An arginine on one of the target's helices sits in the middle of the site we are looking at, offering a binder both a charged tip and a long, greasy stem. The target is a Complex 1 LYR protein domain-containing protein from Amniota, and the binder is a nanobody.

Here is the target: MAASSRAQVLDLYRAMLRESKRFSAYNYRTYAVRRIRDGFRENKNVKDPVEIQTLVNKAKRDLGIIRRQA

And here is the starting design: QVQLQESGGGLVQAGGSLRLSCTTSGFYSIFSRISWFRQAPGEEREFVGAIASGGGGPDYADSVKGRFTISRDNAKNTFYLQMNSLKTEDTAVYYCARGVFFRGRDDFLVWGQGTQVTVSS

The two are predicted to dock like this:
Amino acid sequence: MAASSRAQVLDLYRAMLRESKRFSAYNYRTYAVRRIRDGFRENKNVKDPVEIQTLVNKAKRDLGIIRRQA
Amino acid sequence: QVQLQESGGGLVQAGGSLRLSCTTSGFYSIFSRISWFRQAPGEEREFVGAIASGGGGPDYADSVKGRFTISRDNAKNTFYLQMNSLKTEDTAVYYCARGVFFRGRDDFLVWGQGTQVTVSS
Repeated sequence: MAASSRAQVLDLYRAMLRESKRFSAYNYRTYAVRRIRDGFRENKNVKDPVEIQTLVNKAKRDLGIIRRQA
Repeated sequence: QVQLQESGGGLVQAGGSLRLSCTTSGFYSIFSRISWFRQAPGEEREFVGAIASGGGGPDYADSVKGRFTISRDNAKNTFYLQMNSLKTEDTAVYYCARGVFFRGRDDFLVWGQGTQVTVSS
């Protein structure tokens, strides 16, 4: 079902938050968590399937950035 | 993939106003921010201000605070630098740039071509 693309975005968001909480440096952890939350809020109402796939790709890239910094 | 194009530069009298635009495509990271820099002849590039791609409020250099405003139009991927109360010392080439802002610094900066602003007395 098309709902899997939306669910995938939510799963990636949760993964980003989980990975960000592993930062030992408070400033980096707080910054990353705030950026993740703001990004989710800005895109929460996107409905177009092509735009949702773009969000999936962005989220995968952002998760990679977070993992490299941890 | 990421392309930036500035526009709106020109000649303006001191005390006047000018609005620069920066159109970008491929803007796809929650850690990205759009920054404005300027460079007067014989000087290093100077930070003017920045706005986070995902919504964080603008940040400004002290020399422009209160006179310049950065805003964005997410639907069009366009960012604006509104410059008010212009002074002759604001004369410079203005650049927009995009980078990944993390650990207090911009990495992977991509620059626009620049647009000339000339403030005459």

Every structure and every shift in binding that follows comes from computation, with nothing measured at the bench. Numbering runs sequentially along each chain, without an antibody scheme.

That arginine is R35. From the binder's CDR1 loop, I30 and F31 lie against it, while S29 hydrogen-bonds to target D62. CDR3 brings F101, F102 and R103 to a patch formed by target F23, Y28, Y31, A32 and Q69, and framework R72 pairs with target E42. Each round changes the best binder so far, the incumbent, and is judged against it.

Round one, G54R+F102H, gives a poorer predicted binder. In the incumbent, G54 grazes target R35 and E42, and F102 rests on target F23, Y31, A32 and Q69. The variant cannot be placed reliably, so we can only infer that arginine crowds R35 or that histidine is too polar for the aromatic patch.

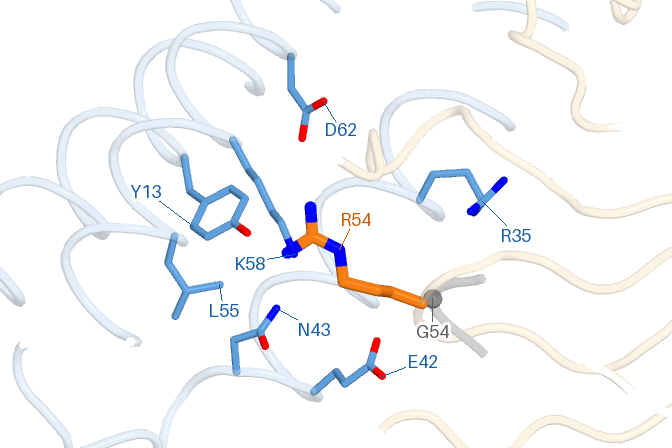
G54R near target R35, E42 and N43, with the old side chain gray, the new one orange and target residues blue. Dashes in these pictures mark polar contacts in a single prediction; the text goes by what most predictions agree on, which may be fewer bonds.

Round two tries S53Y+F101W, and the modelled interaction gets weaker. Binder S53 has no lasting contact, whereas F101 leans on target Y31 and shares a backbone hydrogen bond with it. Both replacements add bulk, which may not fit, though their positions are uncertain.

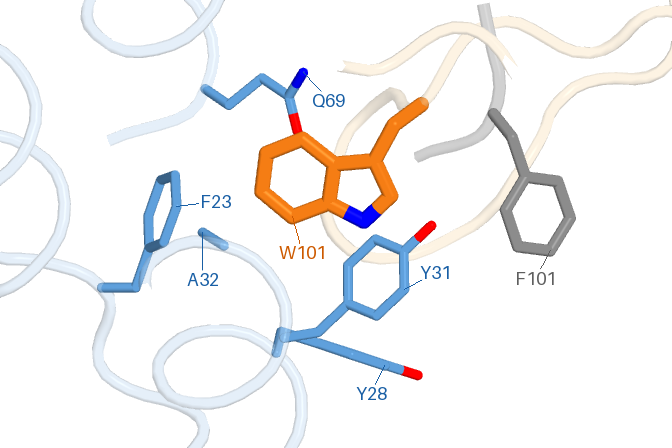
F101W beside target F23, Y28 and Y31.

In round three, F101Y+F102V+R103I is computed to be unfavorable. This rewrites the contacting stretch of CDR3, and no dependable pose results. Valine gives up a ring, and isoleucine cannot reproduce the hydrogen bond from R103 to target Q69; either might matter.

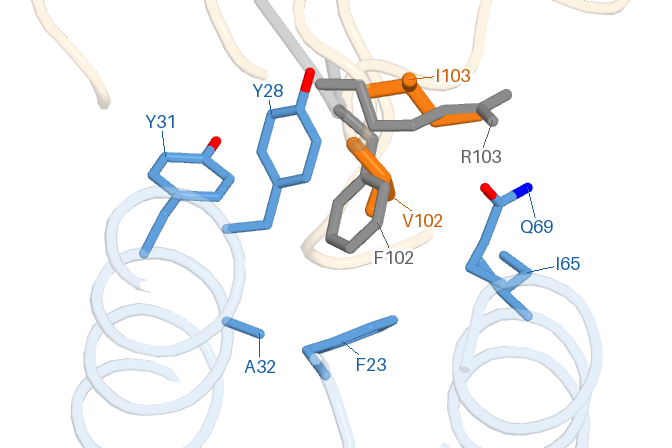
F102V+R103I among target F23, Y28, Y31 and Q69.

Round four, Y28I+I30V+R103G, is expected to hurt badly. The binder's Y28 only brushes the target, but I30 nestles against target R35, I36 and D62, and R103 against the target's own Y28 and Q69. Shorter side chains plausibly surrender that packing, although the new arrangement is unresolved.

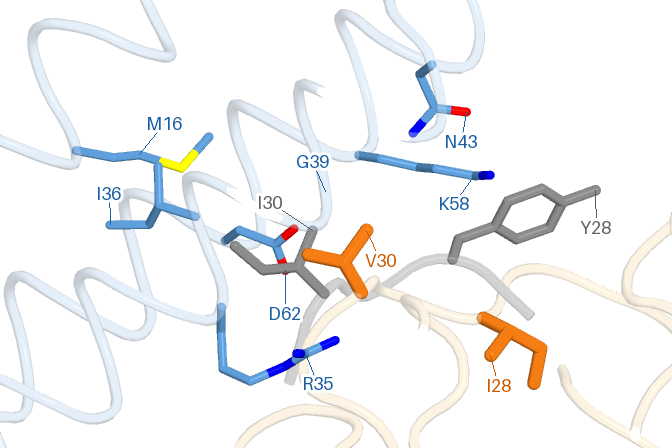
I30V+Y28I laid onto the incumbent's pose, with target R35, I36, K58 and D62.

With Y28Q+F31M+F102Y, round five yields a much poorer predicted binder. Binder F31 sits among target Y31, A32, R35, I65 and I66, a largely nonpolar hollow. Flexible methionine may fill it less well than a flat ring, but with other changes alongside and no trustworthy pose, that stays a guess.

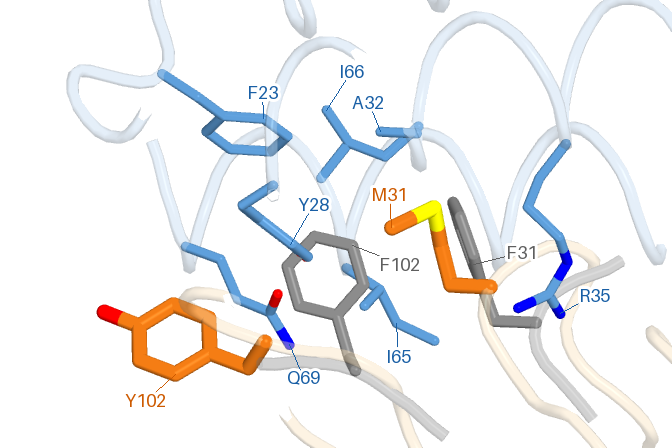
F31M+F102Y with target F23, R35, I65 and I66.

Round six brings I30M+G55L, which is predicted to be damaging. Binder G55 makes no steady contact, while I30 combines packing with backbone hydrogen bonds to target R35 and D62. The variant's placement is unclear; losing isoleucine's branched shape or glycine's flexibility could unsettle either loop.

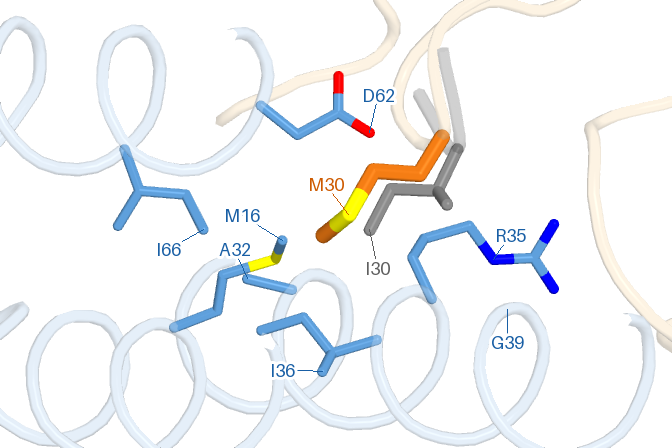
I30M near target R35, I36 and D62.

Round seven, A52D+F102L, gives a better predicted binder. Where alanine in CDR2 hardly reaches target R35, D52 lies against it and forms salt bridges with R34 and R35, which probably outweighs the nearby negative charge of target D38. L102 keeps the phenylalanine's partners. Elsewhere, binder F31 trades target Y31 and I65 for I36, S32 gains a backbone hydrogen bond to target R35, and F101 loses its own to target Y31. Neither change is tested alone, and both carry forward.

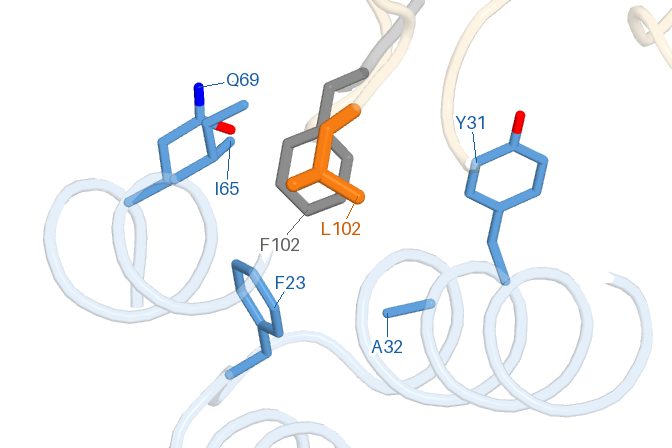
F102L among target F23, Y31, A32 and Q69.

In round eight, V100F+F108A makes the modelled interaction far weaker. Binder V100 just skims target I65, F108 has no steady partner, and the variant has no reliable pose. The contacts don't explain this, though F108 might support the loop's shape.

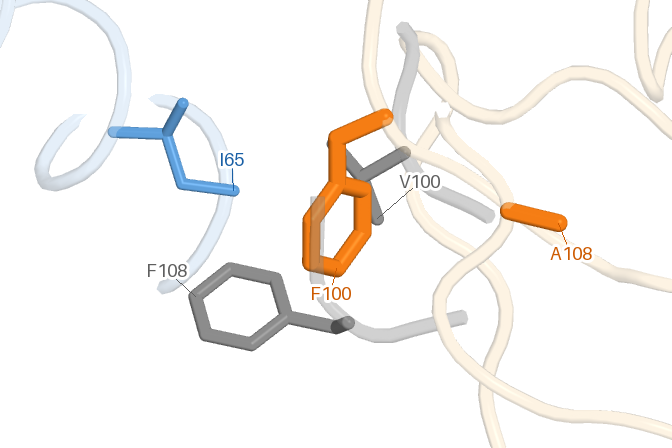
V100F+F108A with target I65.

Round nine's S53D+F101W+R103I is computed to be strongly unfavorable. The incumbent's R103 now touches target F23, Y28 and Q69, with hydrogen bonding as well, and F101 still meets target Y31. An aspartate near target R35 sounds attractive, but no credible structure shows a pairing, and disturbing CDR3 may cost more.

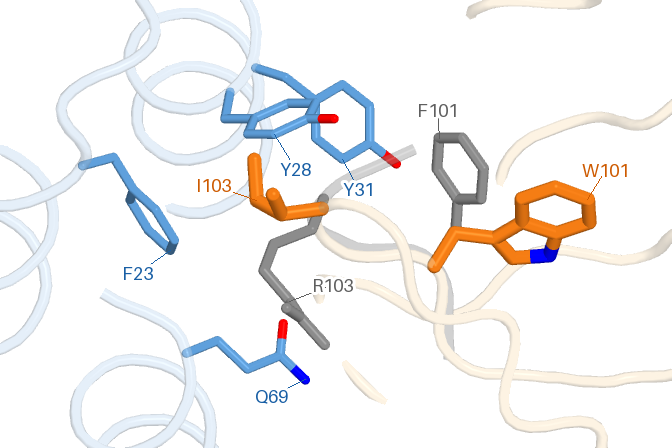
R103I+F101W overlaid on the incumbent's pose, beside target F23, Y28, Y31 and Q69.

For round ten we have F31H+G57W, expected to hurt considerably. Binder F31 is now surrounded by target A32, R35, I36, D62 and I66, while G57 lies at the fringe of target R34. We lack a firm pose, but a polar ring in that hollow, or bulk in CDR2, could be responsible.

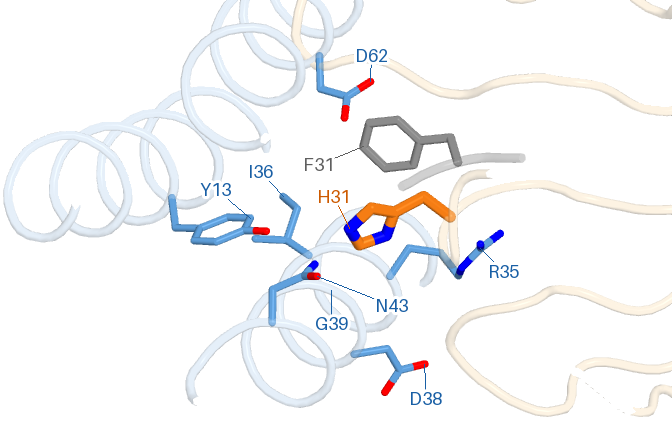
F31H placed on the incumbent's pose, near target R35, I36 and D62.

Round eleven, I30N+F31W+F101L, is predicted to be severely damaging. Binder I30 and F31 share target I36, and F101 covers target Y31. Making the first polar, the second larger and the third nonaromatic may spoil the fit of both loops; the new contacts cannot be read.

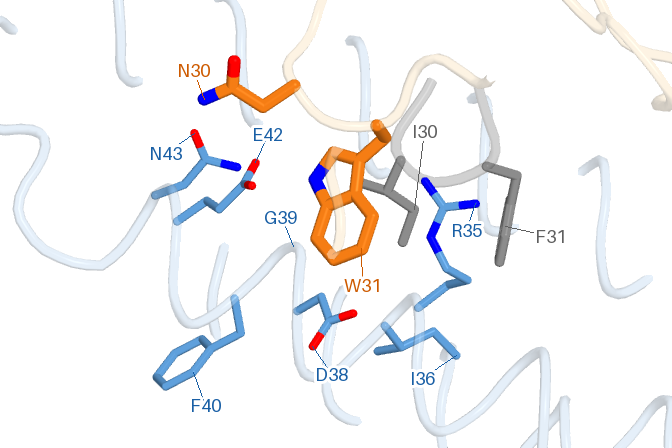
F31W+I30N superimposed on the incumbent's pose, with target R35, I36 and G39.

Round twelve tries Y28L+V100F+L102F, and the modelled interaction gets much stronger. F100 presses on target I65, which valine scarcely reaches. The restored F102 meets target F23, Y28, I65 and Q69. L28 gives up a backbone hydrogen bond to target R61, but its neighbor F27 settles onto target K58, R61 and D62. Broader aromatic packing seems to outweigh the losses, which include backbone hydrogen bonds from binder S32 and R103. All three changes carry forward. Notice that V100F also appears in round eight, so its company matters.

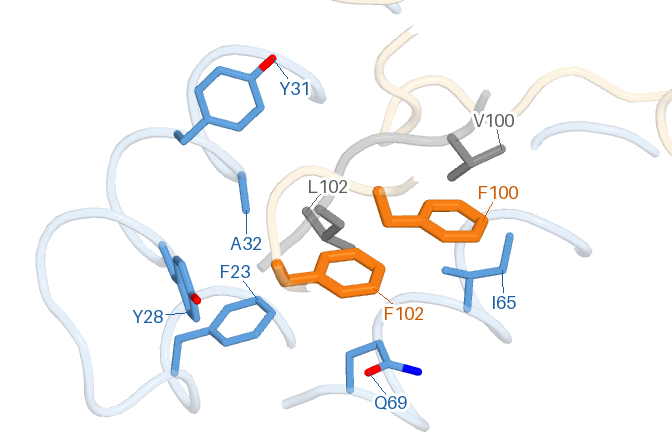
L102F+V100F beside target F23, Y28, I65 and Q69.

In round thirteen, F31S+S53R produces a far poorer predicted binder. Serine presumably leaves the hollow around target I36 and I66 unfilled, and arginine puts positive charge where binder S53 borders target R35. Both explanations are inferences, since the variant finds no convincing placement.

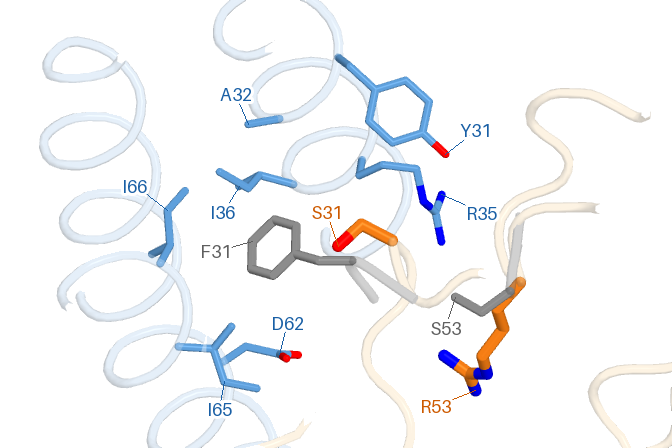
F31S+S53R laid onto the incumbent's pose, with target R35, I36 and I66.

Round fourteen is a single change, L109D, and it is expected to help. Neither side chain makes steady contact with the target, and binder R103 loses its hydrogen bond to target Q69. The gain belongs to this change, yet the contacts don't account for it. D109 joins the incumbent.

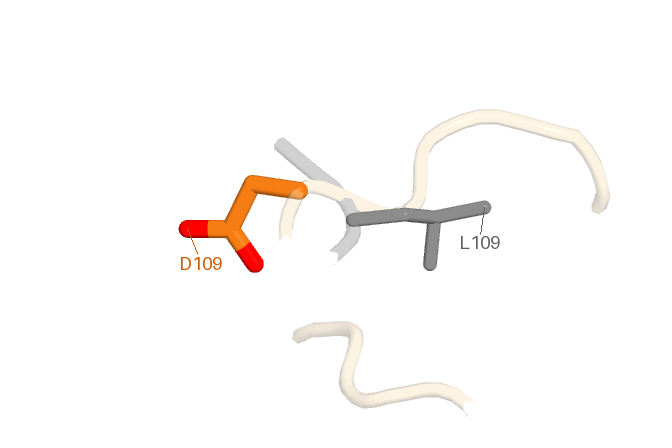
L109D, with no target residue close enough to draw.

Round fifteen, F31M+F100Y+F102I, is computed to be highly unfavorable. The incumbent's F31 now reaches target M16 as well as I36 and I66, while F100 and F102 share target I65. Without a settled pose we cannot divide the blame, but these surfaces may prefer phenylalanine's flat, nonpolar ring.

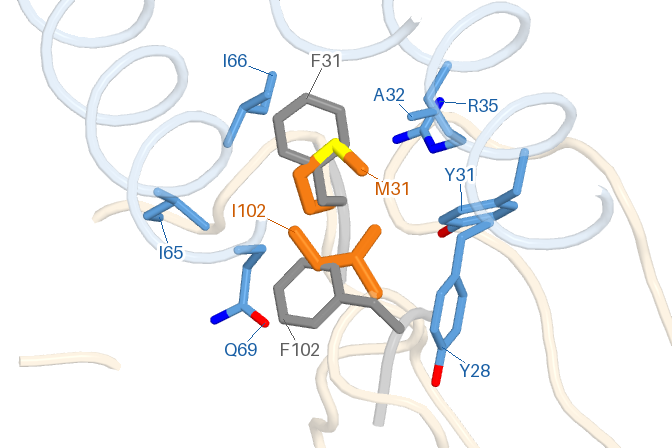
F31M+F102I among target Y28, R35, I65 and I66.

With F27D+D52K in round sixteen, the modelled interaction weakens sharply. D27 forms salt bridges with target K58 and R61, but loses the ring's packing on R61, D62 and I65. K52 rests on target Y31, giving up the aspartate's hydrogen bond there and its salt bridge to target R34. The binder also shifts, and its R72 and K76 part from target E42. Apparently the new charge pairs don't repay those losses.

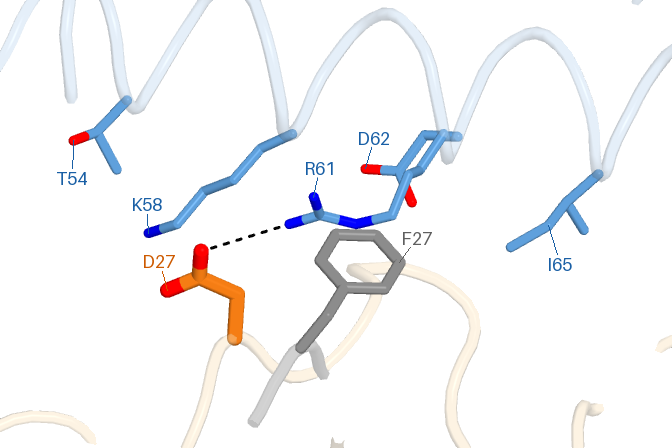
F27D near target K58, R61, D62 and I65.

Round seventeen's S29R+I30V+F31Y is predicted to be very damaging. In the incumbent, S29, I30 and F31 all converge on target D62. The variant's geometry is uncertain, but a long arginine, a shorter valine and an added hydroxyl could each disrupt this close fit.

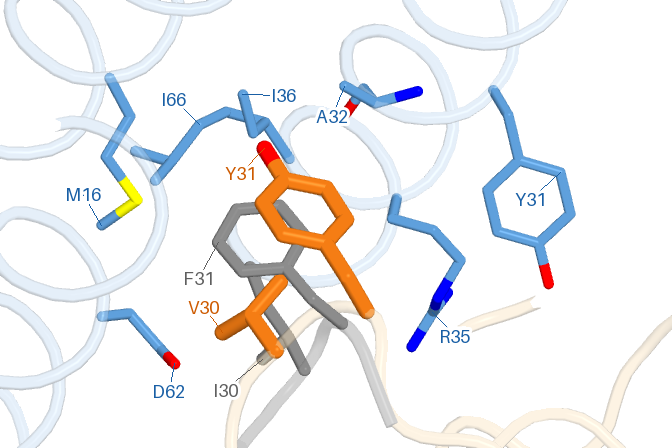
F31Y+I30V overlaid on the incumbent's pose, with target M16, R35, I36 and D62.

Round eighteen, F27W+F102Q, gives a much poorer predicted binder. Binder F27 lies along the target helix from K58 to I65, and F102 spans target F23, Y28, I65 and Q69. No clear pose emerges; tryptophan may be too large for the first spot, or glutamine too polar for the second.

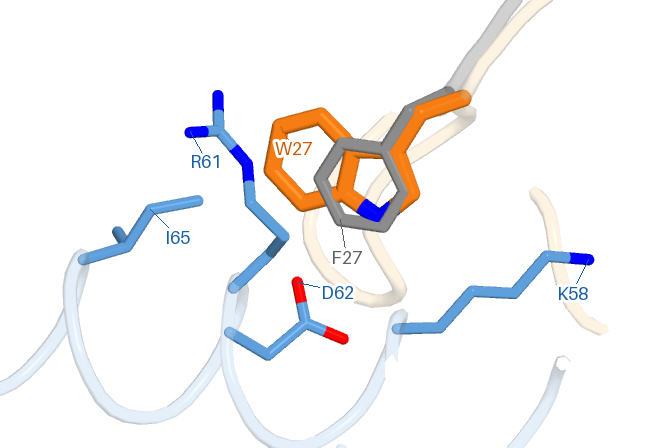
F27W beside target K58, R61, D62 and I65.

In round nineteen, D52F+G54F+F100M is expected to hurt greatly. It removes the carboxylate that engages target Y31 and R34, adds bulk beside target R35, and takes the ring off target I65. Any of these might contribute, and the model is too uncertain to separate them.

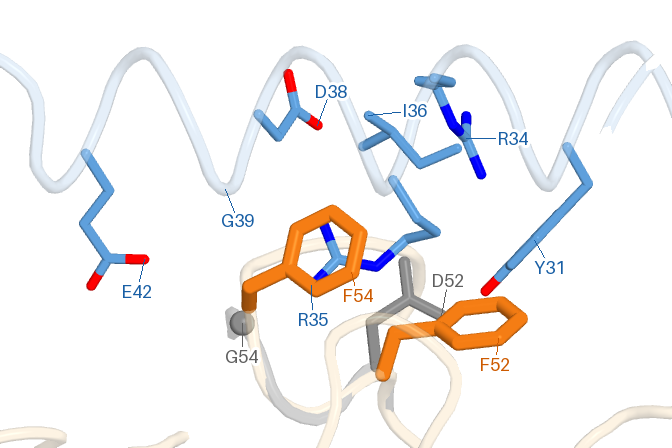
D52F+G54F placed on the incumbent's pose, near target Y31, R34 and R35.

The best design overall is therefore the one from round fourteen. It differs from the start by Y28L+A52D+V100F+L109D, and is a far better predicted binder with a confidently modelled interface.

Here is its sequence: QVQLQESGGGLVQAGGSLRLSCTTSGFLSIFSRISWFRQAPGEEREFVGAIDSGGGGPDYADSVKGRFTISRDNAKNTFYLQMNSLKTEDTAVYYCARGFFFRGRDDFDVWGQGTQVTVSS

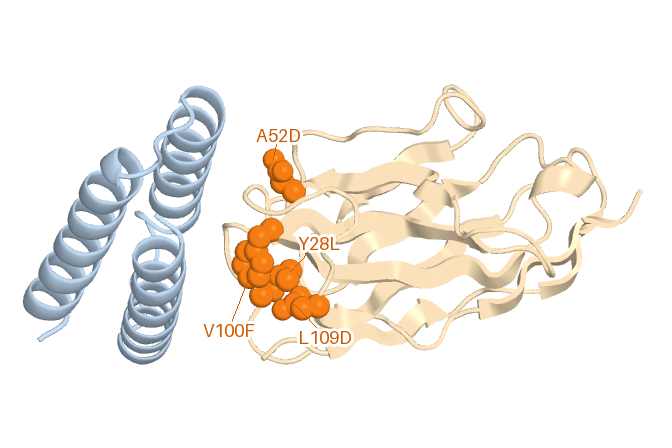
The whole final complex, target pale blue and binder pale orange, with side chains that differ from the start as orange spheres.

So what does this target want? The predictions favor nonpolar packing from CDR1 and CDR3, with matched charges around it. In CDR1, that means F27 along the helix bearing target K58 and R61, a small hydrogen-bonding S29 at target D62, and branched I30 and aromatic F31 beside target I36. In CDR3, it means phenylalanines at 100, 101 and 102, covering target I65, F23, Y28 and Y31, although leucine at 102 also appears in an improved design.

Around that core, the favored binder has an acidic residue at 52 facing target R34 and Y31, R33 hydrogen-bonded to that same tyrosine, and basic R72 and K76 at target E42. Aspartate at binder position 109 is favored without any steady contact. Most changes come in groups, so the cautions are provisional: the predictions argue against replacing binder I30 or F31, putting polar side chains at 102, loading CDR2 with bulk or positive charge, and trading a well-seated ring for salt bridges.